Replacing residues in a minibinder against a Maribacter DUF4292 protein

The starting design is a 65-residue, four-helix minibinder that lies across strands and loops of its target, a DUF4292 domain-containing protein from Maribacter. All structures and binding effects described here are computed predictions, not experimental findings.

Target sequence: MKIRYTLLLVFCCGLLINCTEEKNTDFQISGDQVGRLSKQSLARDIELIFEKDSVVQDTVKLNFGNGASKIKIFERGGALLLTLTPNNDSIATIQNVMVNDERFVTDKGISKLSTFKEIRENYPIKKIISAINNVVVLLKDSDLYFTIDKKELPESLRYNANSTIEEVQIPDTAKVKYMMVGWD

Starting design: MITPEEVQEEFKDMVRIAYESGLNREEVRQGLNNDEDFDTVLDEIDDPGLRERLKELKKKWKAVQ

The binder's first helix faces the strands. Its E9 and D13 form salt bridges with the target's K126, and D13 also pairs with K127. Binder R16 reaches the target's D143 and D184, I17 rests on target I129, and Y19 lies against target T85, N96 and M180. The second and third helices flank the target's F64 loop, while binder D47 meets the loop carrying A131 and I132.

Each trial replaces one or two binder residues in the working design, the best so far, and is compared with it.

1. Should K12→P and Y19→F be adopted, the target is predicted to be held far more weakly. Both sit in the first helix, where K12 only grazes the target's D184 and Y19 hydrogen-bonds to target T85. The variant finds no reliable binding position. Proline can disrupt a helix and phenylalanine lacks tyrosine's hydroxyl, so either could be responsible. Neither is kept.

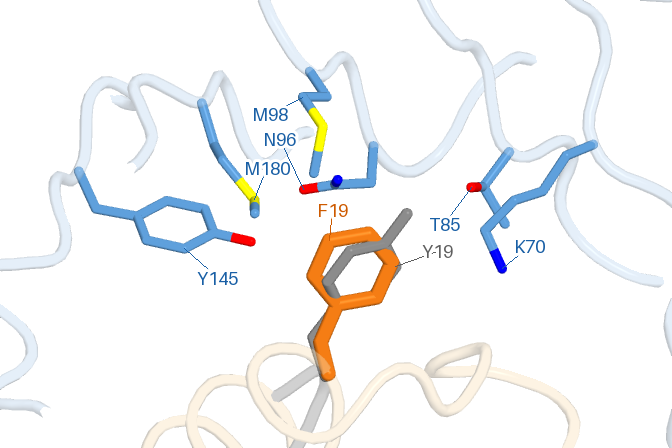
Y19→F near target T85, N96 and M180, with the old side chain in gray, the new one in orange and target residues in blue. Here and below, any dashes link polar atoms that lie close in one sampled model; the text counts only contacts that most of the models share.

2. The predicted effect of E26→F on binding is strongly detrimental. In the second helix, E26 lies against the target's loop residue N88; with phenylalanine, the binder cannot be placed with confidence. A large nonpolar ring may suit this polar loop poorly. E26 stays.

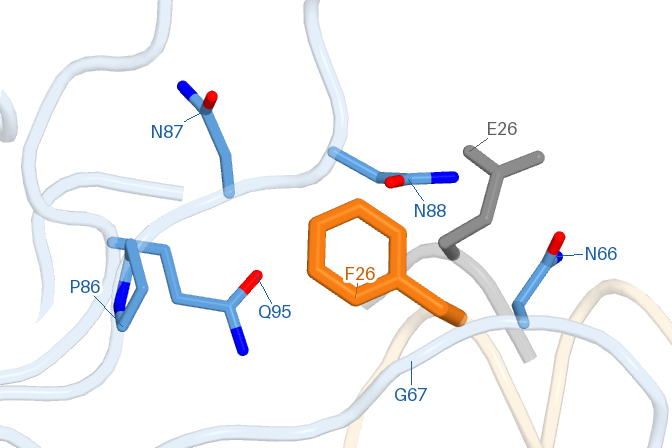
E26→F near target N87, N88 and Q95.

3. A quick pass on I17→N suggests that it badly hurts binding. I17 makes a nonpolar contact from the first helix to the target's I129, and the asparagine variant has no dependable pose. Burying an amide against a hydrocarbon side chain probably costs it hydrogen bonds to water with little in return. The replacement is dropped.

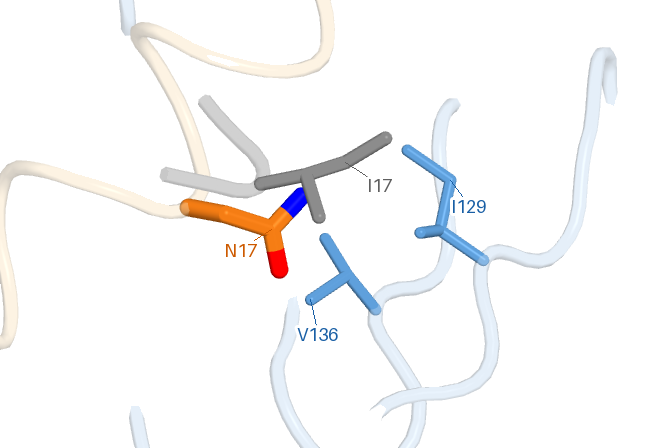
I17→N beside target I129 and V136.

4. With L23→E and N24→F, the binder is expected to hold the target far more weakly. Both lie in the loop after the first helix, where L23 has no lasting target contact and N24 only brushes target L62, A68 and Q95. The variant's placement is uncertain, and such slight contacts do not explain the loss. Both are discarded.

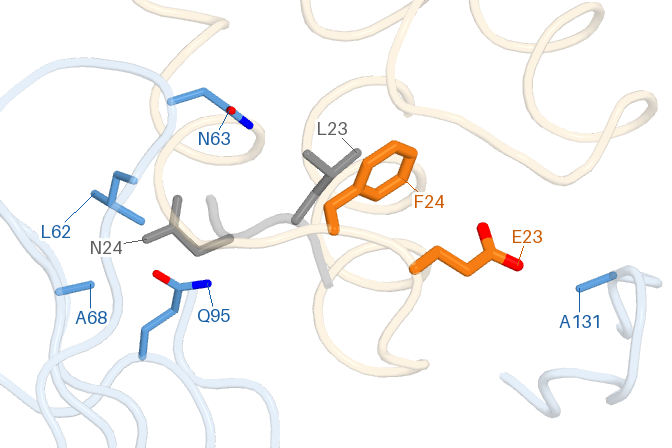
L23→E and N24→F, laid onto the earlier design's pose, near target L62, A68 and Q95.

5. The modelled effect of G49→L is favorable. Glycine, early in the fourth helix, scarcely reaches the target's A161 and N162, whereas leucine settles against target A131 and A161. It probably fills vacant nonpolar space and may also steady the helix. Elsewhere, binder Y19 gains contact with target M98 and loses its hydrogen bond to T85. L49 enters the working design.

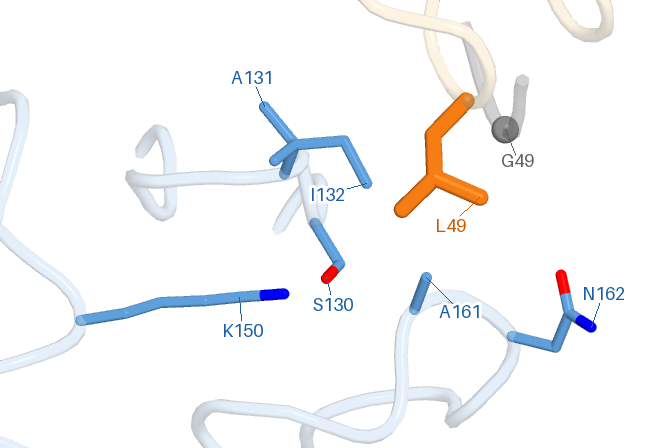
G49→L near target A131, A161 and N162.

6. At a glance, R53→K seems binding-neutral in the model. Both side chains extend from the fourth helix to rest on the target's I129. Each has a hydrocarbon stem and a positive tip, which may be why they serve about equally. R53 remains.

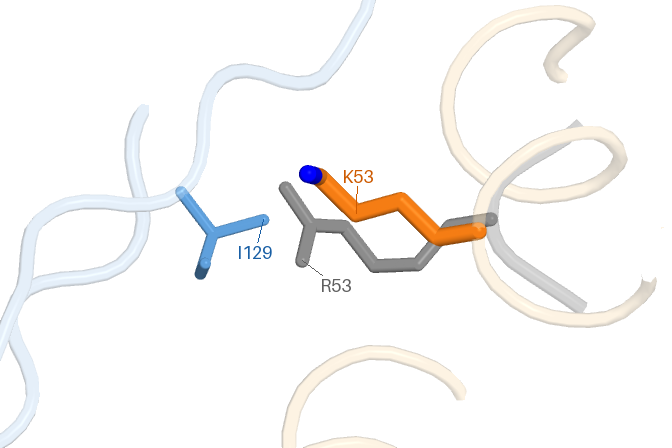
R53→K beside target I129.

7. Should G22→D be adopted, the target is expected to be held about as tightly. This loop glycine hardly meets the target's L62, while aspartate touches target V60 and forms a salt bridge with K70. However, binder I17 loses target V136 and binder R25 loses its packing against Q95. Gains and losses may cancel, and the working design keeps G22.

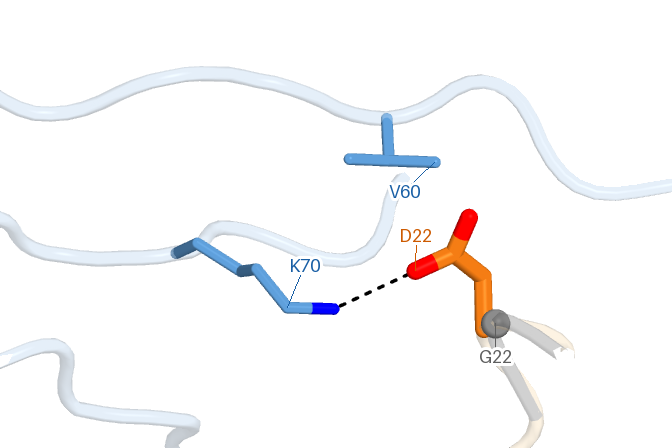
G22→D near target V60 and K70.

8. The computed effect of R16→E with L49→I is strongly detrimental. R16 pairs with the target's D143 and D184, and L49 lies on target A131 and A161; the variant has no trustworthy binding position. Glutamate would likely be repelled by the aspartates, though isoleucine's different branching could also matter. Neither replacement is carried forward.

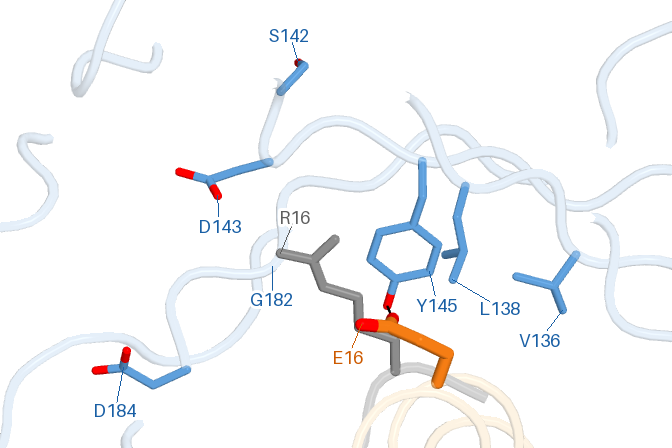
R16→E near target D143, Y145 and D184.

9. A first look at Y19→R predicts much weaker binding. Tyrosine here hydrogen-bonds to the target's K70 and lies against N96, M98 and M180. Arginine hydrogen-bonds to target N96 and Y145 and forms a salt bridge with D184, but leaves both methionines. The new polar links apparently cannot make up for the ring's nonpolar contacts. Y19 stays.

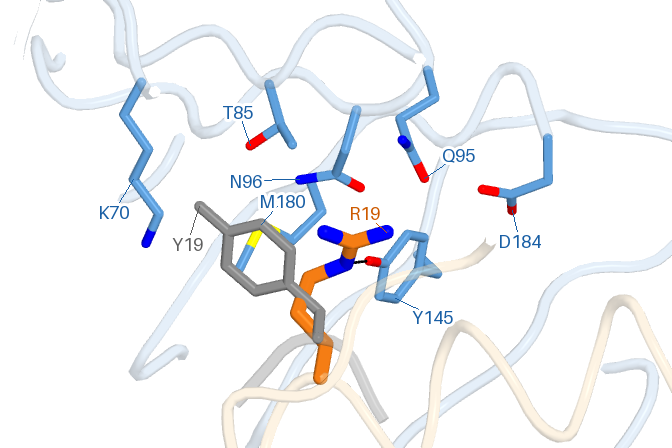
Y19→R among target N96, Y145, M180 and D184.

10. If V41→H and L49→D are adopted, the predicted hold on the target becomes far weaker. V41, in the third helix, rests on the target's F64, which histidine only skims. Aspartate at 49 gives up target A131 and A161 for N162. Both replacements trade nonpolar contacts for polar side chains, so their separate costs are unknown. Both are dropped.

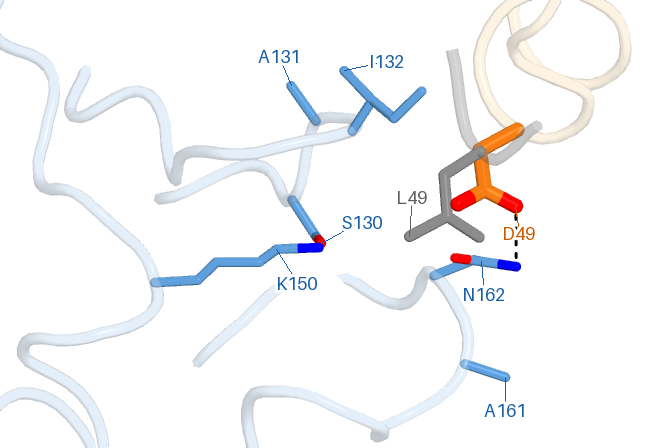
L49→D near target A131, A161 and N162.

11. The effect of R16→H on predicted binding is strongly detrimental. Histidine touches the target's L138 but loses arginine's salt bridges to D143 and D184 and its hydrogen bond to the G182 backbone. The binder shifts, and its E9 and D13 part from target K126. Shorter and mostly uncharged, histidine probably cannot anchor the helix at this acidic site. R16 is retained.

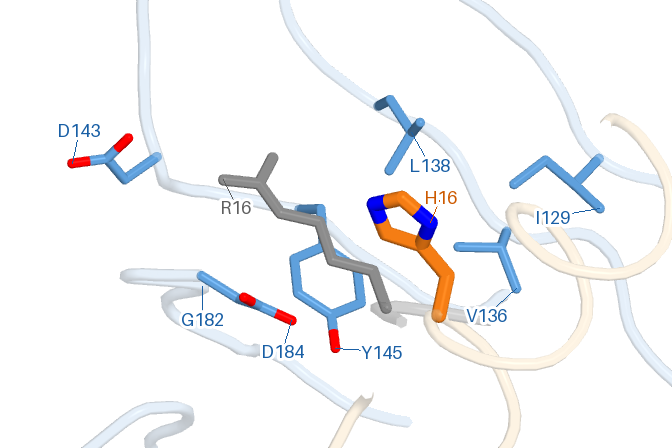
R16→H near target L138, D143, G182 and D184.

12. In brief, R25→V with D37→E seems to hurt modelled binding. R25, in the second helix, forms a salt bridge with the target's D89 and hydrogen bonds with Q95 and the D184 backbone; valine merely rests on Q95. In the third helix, D37 touches target F64, while glutamate finds no steady partner. Either loss could account for the result, and neither replacement is kept.

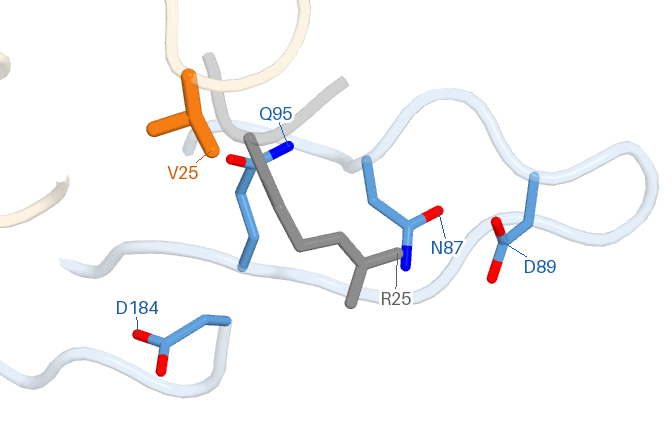
R25→V near target D89, Q95 and D184.

13. Should E27→D and L50→F be adopted, the target is predicted to be held more weakly. Aspartate preserves the contact from the second helix to the target's F64. In the fourth helix, phenylalanine loses leucine's contact with target A131. The ring may be too bulky there, but the pairing leaves this unproven. The working design is unchanged.

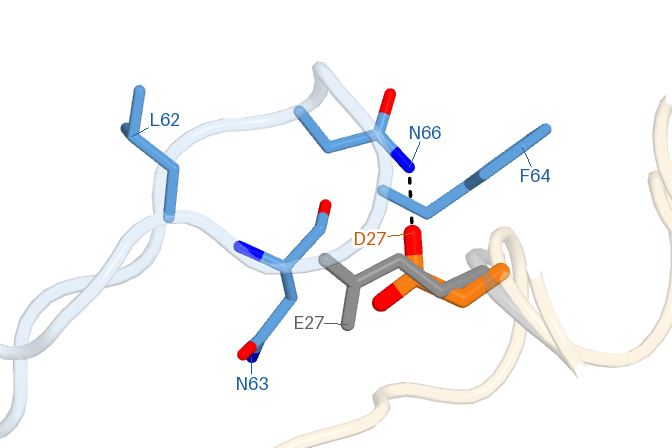
E27→D near target N63, F64 and N66.

14. The predicted effect of I17→V is favorable. Valine touches the target's I129 and V136 just as isoleucine does, so the contacts do not explain the gain. Together with the asparagine result, it suggests that this site prefers a compact, nonpolar side chain. V17 joins the working design.

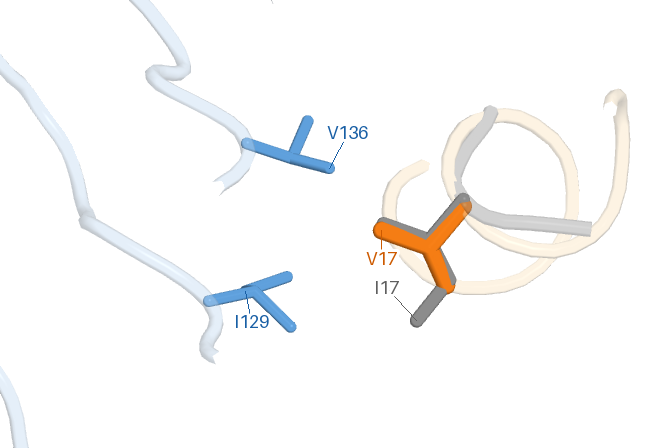
I17→V beside target I129 and V136.

15. A quick pass on E27→R with L50→V suggests that the pair helps computed binding. Arginine leaves the target's F64 and only grazes N66, while valine draws back from target A131. Elsewhere, binder E20 gains a salt bridge with target K177, and binder V41 loses F64. The looser local contacts do not explain the improvement, and neither replacement can be credited alone. Both are carried forward.

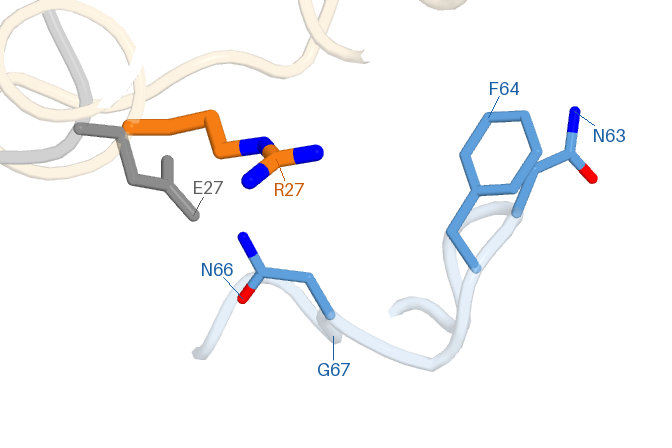
E27→R near target F64 and N66.

16. Should Y19→R be adopted in this updated working design, the expected hold on the target is far weaker. Tyrosine lies against target K70, N96, M98 and M180, and with arginine no convincing pose emerges. As in trial 9, the site appears to favor the aromatic ring over a flexible, charged side chain. Y19 remains.

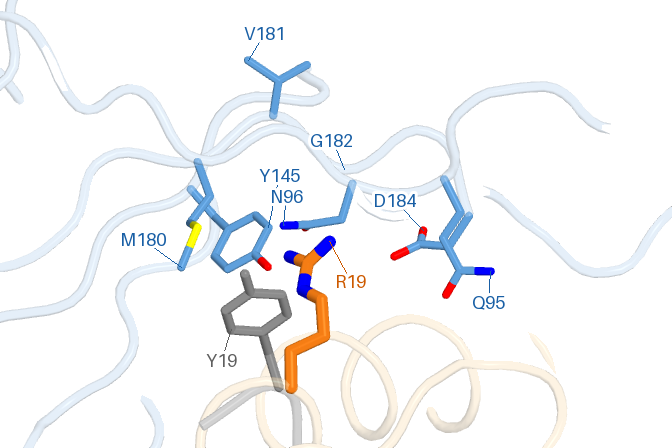
Y19→R, laid onto the earlier design's pose, near target N96, M180 and D184.

The best design overall comes from trial 15 and carries I17→V, E27→R, G49→L and L50→V. Its interface is modelled with confidence, and its predicted binding is far better than that of the starting design.

Final design: MITPEEVQEEFKDMVRVAYESGLNRERVRQGLNNDEDFDTVLDEIDDPLVRERLKELKKKWKAVQ

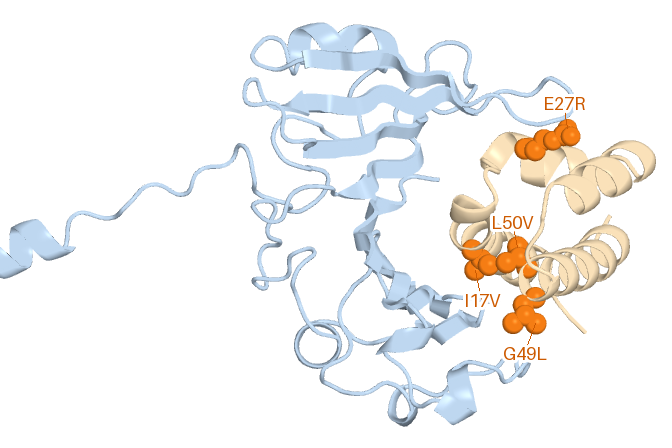
The final complex, with the target in pale blue, the binder in pale orange and side chains that differ from the start as orange spheres.

The predictions favor a binder anchored by its first helix. Position 16 suits a long, positive arginine reaching the target's D184 and G182 backbone. Position 17 suits a small nonpolar residue against target I129 and V136, and position 19 a tyrosine against target M98 and M180. Acidic residues at binder positions 9, 13 and 20 complement the target's K126, K127 and K177, although no trial tests them.

Beyond that helix, the predictions favor leucine at 49 against the target's A131 and A161, and accept arginine or lysine at 53. Arginine at 25, facing target D89, looks worth keeping, and R27 and V50 are supported only as a pair. They argue against histidine at 16, asparagine at 17, arginine at 19 and phenylalanine at 26, and, less certainly, against an acidic residue at 16 or 49. An added salt bridge does not by itself improve predicted binding, especially when it costs nonpolar contact.